# A nanobody against an anti-sigma factor antagonist

The surface covered by this nanobody was mostly helical: a patch of leucine, phenylalanine, methionine and isoleucine, with basic side chains along one helix and a pair of serines where that helix began. It belonged to our target, an anti-sigma factor antagonist from Chloroflexota. Every structure and outcome here was a computational prediction, untested at the bench.

The target sequence: MEITITTTGVIDQIIITGSIDALTAPQLINTINAHIHDGHPNVIADFSKVEFMSSAGLRAILASVKEARANGGDFRLAAPQPNVEKVLKMSGFHNIVKVFTNVDDALASFESQNNG

The starting nanobody: QVQLVESGGGLVQAGDSLRLSCAASGRTFDIFLMAWFRQAPGKEREFVAAIDWSDGDTYYADSVRGRFTISKDNAKNTVNLRMNSLKSEDTAIYYCAAIEITEDSETGEVFIRLYWGQGTQVTVSS

Numbering ran sequentially along each chain, with no antibody scheme. Each variant was built on the best design so far, which we will call the reference, and compared with it.

## The hydrophobic patch and the start of the helix

We began in CDR2 with tyrosine 59 to valine, removing a ring that lay against the target's Leu62 and Ile96. Predicted binding was reduced. The nanobody could not be placed reliably, but valine was probably too short to reach those partners.

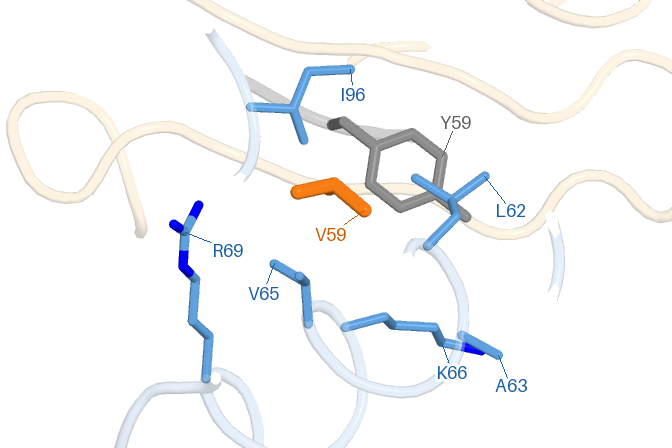
Tyrosine 59 to valine, with the old side chain in gray, the new one in orange, and target residues including Leu62 and Ile96 in blue. In every panel, a dashed line is a polar contact in that particular model; the text counts only contacts that most of the models share.

In CDR1, leucine 33 to isoleucine changed a residue that touched the target's Leu62 and Phe93. This variant also had reduced predicted binding. Isoleucine reached only Phe93, suggesting that branching closer to the backbone suited the spot less well.

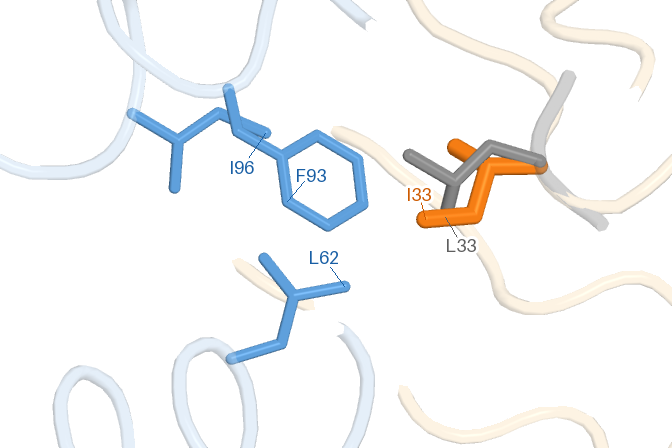
Leucine 33 to isoleucine, beside target Leu62, Phe93 and Ile96.

In CDR3, glutamate 103 to isoleucine replaced a residue hydrogen-bonded to both the backbone and the side chain of the target's Ser55. Predicted binding fell sharply, and no trustworthy pose emerged. A hydrocarbon side chain cannot accept hydrogen bonds, which likely contributed.

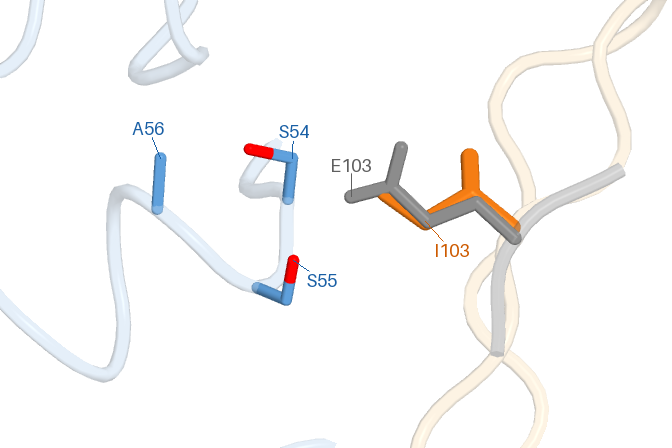
Glutamate 103 to isoleucine, with target Ser54, Ser55 and Ala56.

Glutamate 103 to arginine reversed the charge of that same partner of Ser55. Again predicted binding was greatly reduced, with the placement uncertain. Ser55 sat at the start of a target helix, where exposed backbone NH groups tend to welcome a negative charge, so a positive one was presumably a poor match.

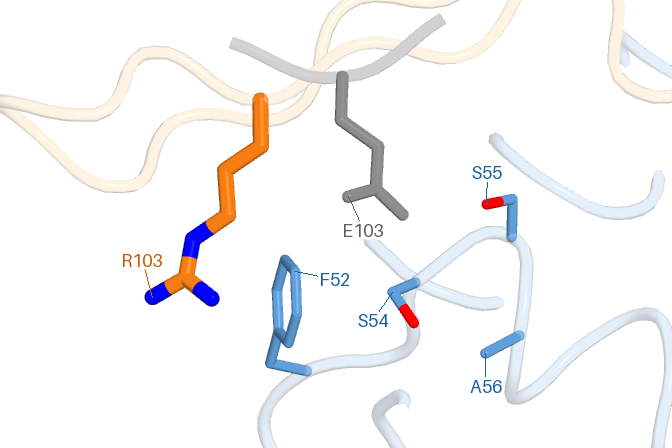
Glutamate 103 to arginine, near target Phe52, Ser54 and Ser55.

Leucine 33 to valine shortened the side chain that spanned the target's Leu62 and Phe93. The result was reduced predicted binding. Like isoleucine, valine kept Phe93 and lost Leu62, so leucine's shape seemed to serve better than either beta-branched alternative.

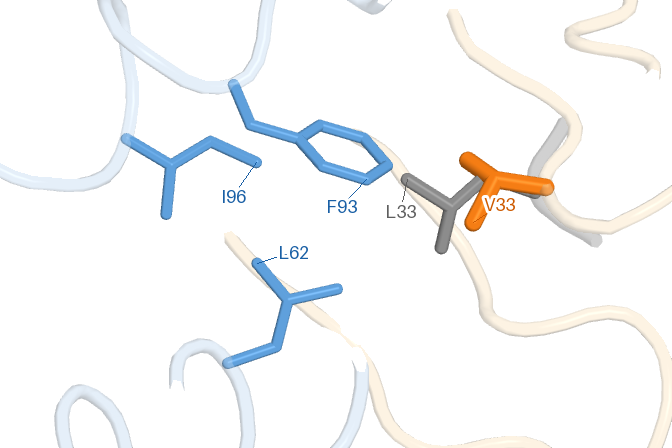
Leucine 33 to valine, facing target Leu62, Phe93 and Ile96.

Glutamate 103 to aspartate took one methylene out of the acid bonded to the target's Ser55. Predicted binding improved, and this variant became the reference. Aspartate kept both hydrogen bonds and also nestled against Ser55, while the nanobody's Val110 gained a contact with target Val87. The shorter side chain may have let CDR3 sit closer.

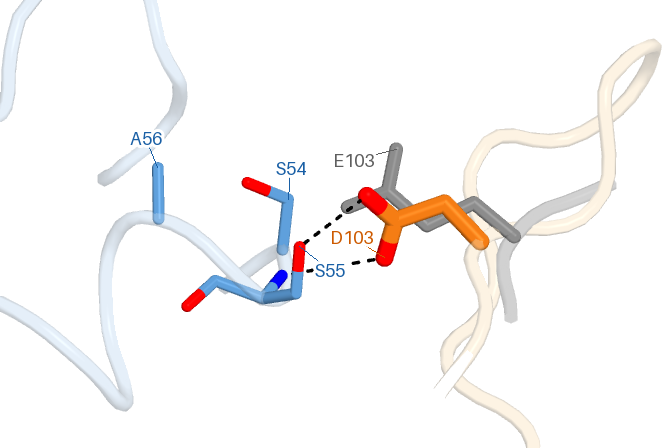
Glutamate 103 to aspartate, at target Ser54, Ser55 and Ala56.

Phenylalanine 32 to leucine removed a CDR1 ring resting on the target's Leu58, Arg59 and Phe93. Predicted binding was essentially unchanged, so the reference stayed. Leucine touched Leu62 and Phe93. Elsewhere, the nanobody's Ile101 and Val110 gained contact with target Ser55, while its Asp52 lost a salt bridge to Arg59. These shifts may have cancelled out.

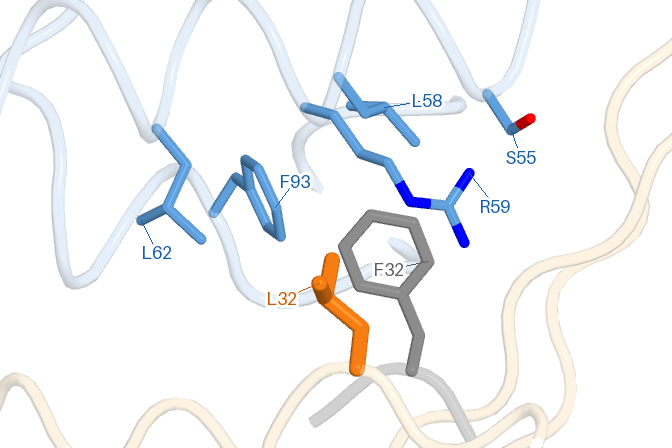
Phenylalanine 32 to leucine, among target Leu58, Arg59, Leu62 and Phe93.

Aspartate 103 to glutamine put a longer, neutral amide in place of the acid holding the target's Ser55. The reduction in predicted binding was large. Glutamine found no lasting partner, and the nanobody's Val110 and Ile112 lost target Val87 and Met90, respectively. Being able to form hydrogen bonds was apparently not enough.

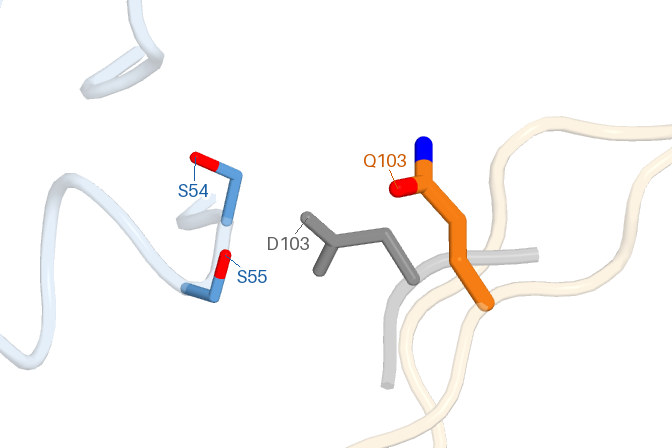
Aspartate 103 to glutamine, beside target Ser54 and Ser55.

Aspartate 103 to serine offered a small hydroxyl where the carboxylate had met Ser55. This too greatly reduced predicted binding. There was no dependable pose to inspect, but together with glutamine it pointed to a need for negative charge.

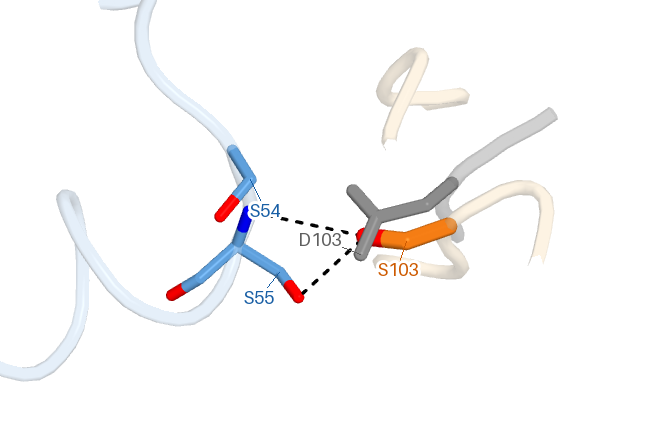
Aspartate 103 to serine, beside target Ser54 and Ser55.

## The basic helix and the surface around Met90

The next variant combined tyrosine 59 to isoleucine, isoleucine 112 to tyrosine and leucine 114 to tryptophan. Tyr59 had touched the target's Leu62 and Ile96; in CDR3, Ile112 had met target Met90 and Ser91, and Leu114 had grazed Met90. Predicted binding was reduced. Ile59 kept the old partners and added target Val65 and Lys66, Tyr112 held only Met90, and Trp114 reached Ser91. The larger rings may have fitted poorly, although no single mutation could be blamed.

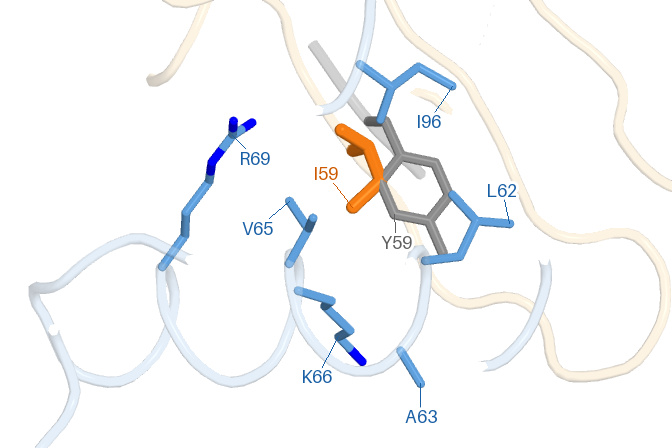
Tyrosine 59 to isoleucine, with target Leu62, Val65, Lys66 and Ile96.

Aspartate 52 to tryptophan replaced the CDR2 acid paired with the target's Arg59. Predicted binding stayed about the same, and the mutation was not kept. Tryptophan lay against target Arg59 and Leu62, and the backbone of the nanobody's Thr58 bonded to target Lys66. Losses probably offset these gains: the salt bridge was gone, and the nanobody's Phe32 no longer touched target Arg59 or Phe93.

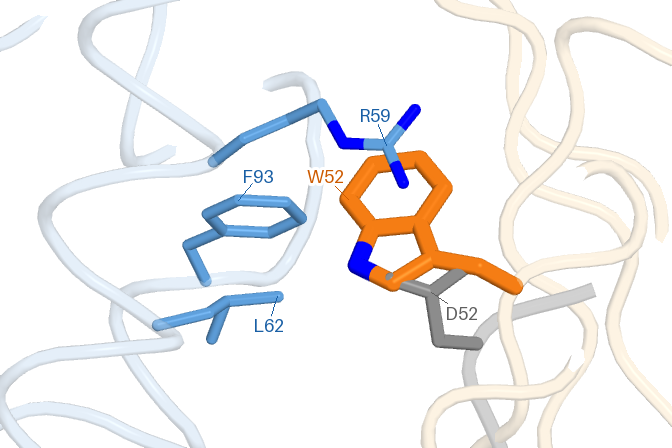
Aspartate 52 to tryptophan, near target Arg59, Leu62 and Phe93.

Then came aspartate 57 to leucine, aspartate 103 to serine and isoleucine 112 to tryptophan together. Asp57 had formed a salt bridge with the target's Lys66, Asp103 had held its Ser55, and Ile112 had covered its Met90 and Ser91. Predicted binding dropped steeply, leaving no reliable structure. Ser103 had been very costly alone and might have sufficed here, so we learned little about the other two.

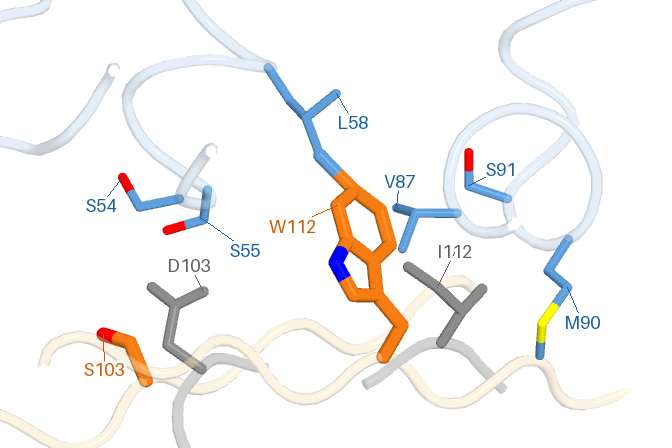
Isoleucine 112 to tryptophan and aspartate 103 to serine, with target Ser55, Val87, Met90 and Ser91.

Tyrosine 59 to phenylalanine removed just the hydroxyl from the ring on the target's Leu62 and Ile96. This improved predicted binding and gave us a new reference. The ring kept both partners and added target Lys66, which also gained salt bridges from the nanobody's Asp52 and Asp55. Asp52 gave up target Arg59, and the nanobody's Arg65 no longer sat near the like-charged target Arg69. Plausibly, the ring preserved packing that valine could not, while losing the hydroxyl let CDR2 settle around the lysine.

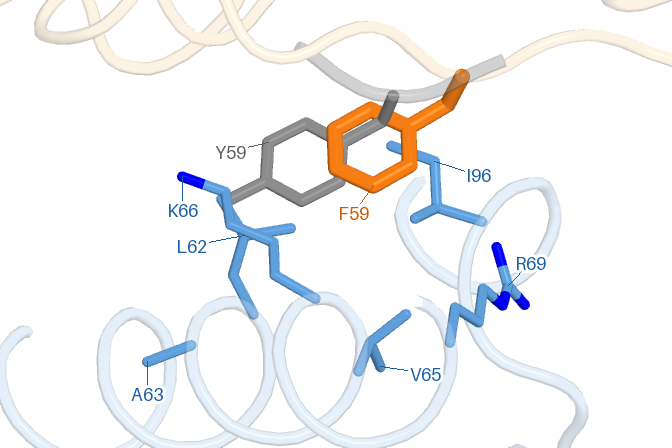
Tyrosine 59 to phenylalanine, among target Leu62, Lys66, Arg69 and Ile96.

## Where CDR3 met the loop and helix around Ser55

One variant joined isoleucine 101 to phenylalanine with glutamate 109 to alanine and leucine 114 to alanine. Ile101 had touched the target's Ser55, Leu58 and Arg59. Glu109 had lain against target Phe52 and bonded to Asn83, while Leu114 had only brushed Met90. Predicted binding was reduced. Phe101 kept Ser55 and Leu58 but lost Arg59, Ala109 kept only Phe52, and Ala114 had no consistent contact. The missing hydrogen bond was one possible cause, but the three effects could not be separated.

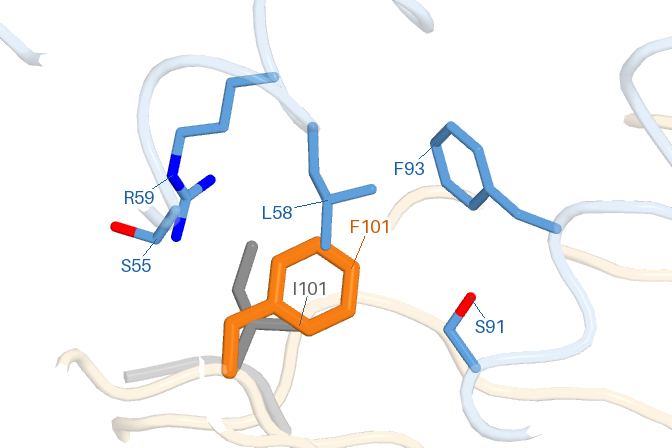
Isoleucine 101 to phenylalanine, with target Ser55, Leu58 and Arg59.

Another combined aspartate 52 to proline, aspartate 57 to glutamate and valine 110 to aspartate. Both original acids had paired with the target's Lys66. Val110 had touched target Met53, Ser54, Ser55 and Val87, with a backbone-to-backbone hydrogen bond to Met53. Predicted binding was much reduced. Pro52 touched target Leu62 and Glu57 touched Lys66, but both salt bridges were gone. Asp110 bonded to Ser55, while the nanobody's Asp103 lost its bond to that backbone. Competition between two acids for one site may have added to the CDR2 losses.

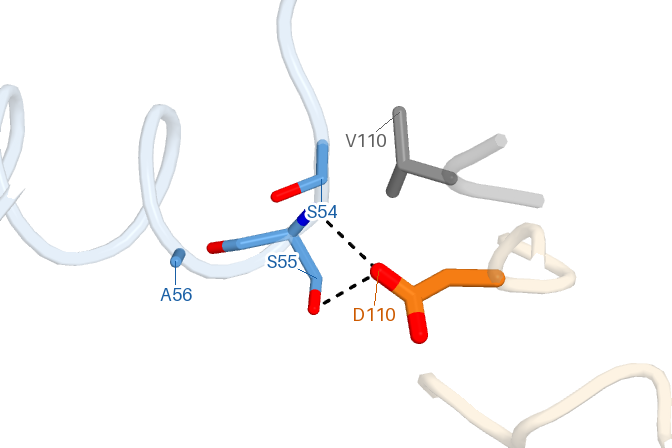
Valine 110 to aspartate, with the old binder laid onto the new pose, at target Ser54, Ser55 and Ala56.

Phenylalanine 32 to leucine returned alongside methionine 34 to valine and isoleucine 101 to valine. Phe32 had covered the target's Leu58, Arg59, Leu62 and Phe93, Ile101 had met its Ser55, Leu58 and Arg59, and Met34 had made no persistent contact with it. Predicted binding improved, and all three mutations entered the reference. Leu32 kept every partner but Leu58, and Val34 stayed out of contact. Val101 touched Ser55 and Leu58 and bonded through its backbone to Arg59. Smaller side chains may have allowed that bond, but the credit belonged to the set, since Leu32 alone had been neutral earlier.

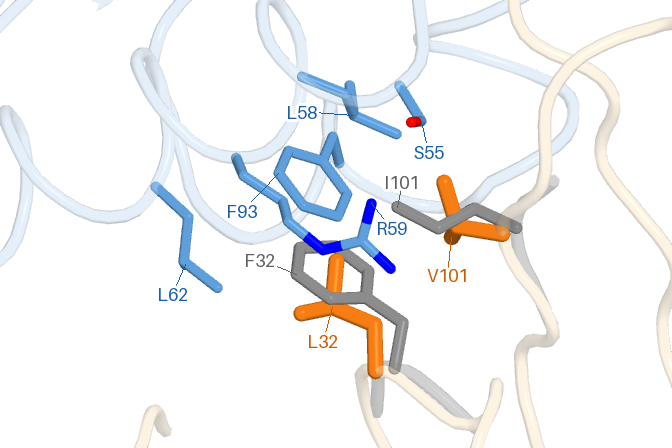
Phenylalanine 32 to leucine and isoleucine 101 to valine, with target Ser55, Leu58, Arg59, Leu62 and Phe93.

Aspartate 103 to glutamate lengthened the acid bonded to the target's Ser55, restoring the original residue. Predicted binding was greatly reduced. Glutamate made the same kinds of contact with Ser55, so those did not explain it. However, the nanobody's Glu109 lost target Phe52 and Asn83, and its Val110 lost the backbone bond to target Met53. The extra methylene may have displaced that stretch of CDR3.

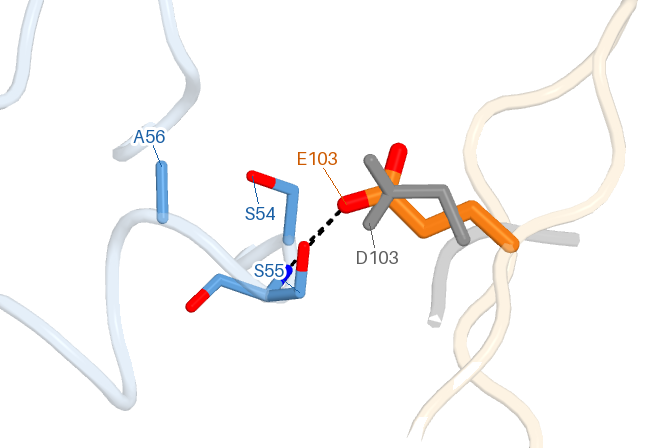
Aspartate 103 to glutamate, at target Ser54, Ser55 and Ala56.

## The whole interface

The best design carried Leu32, Val34, Phe59, Val101 and Asp103, and its predicted binding was greatly improved over the start, with a confidently modelled interface.

Its sequence: QVQLVESGGGLVQAGDSLRLSCAASGRTFDILLVAWFRQAPGKEREFVAAIDWSDGDTFYADSVRGRFTISKDNAKNTVNLRMNSLKSEDTAIYYCAAIEVTDDSETGEVFIRLYWGQGTQVTVSS

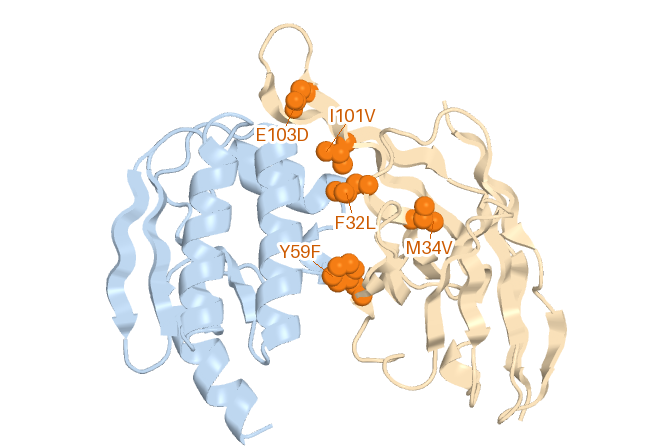
The final complex, with the target in pale blue, the nanobody in pale orange, and side chains that differ from the start as orange spheres.

So what did this target want? Most clearly, the predictions favored a short acid at nanobody position 103, capping the target helix at Ser55. Glutamate did less well, and the neutral and positive residues tried did far worse.

On the hydrophobic patch, they favored phenylalanine at nanobody position 59, against target Leu62 and Ile96, and leucine over beta-branched residues at 33. The smaller Leu32, Val34 and Val101 were favored as a group.

The best model also gathered the nanobody's Asp52, Asp55 and Asp57 around target Lys66, although tryptophan had been tolerated at 52 earlier. In CDR3, Glu109 bonded to target Asn83, and the aliphatic Val110 and Ile112 covered target Met53, Val87 and Met90. The predictions argued against large rings at nanobody positions 101 and 112, or another acid at 110, but only tentatively, because those mutations never came alone.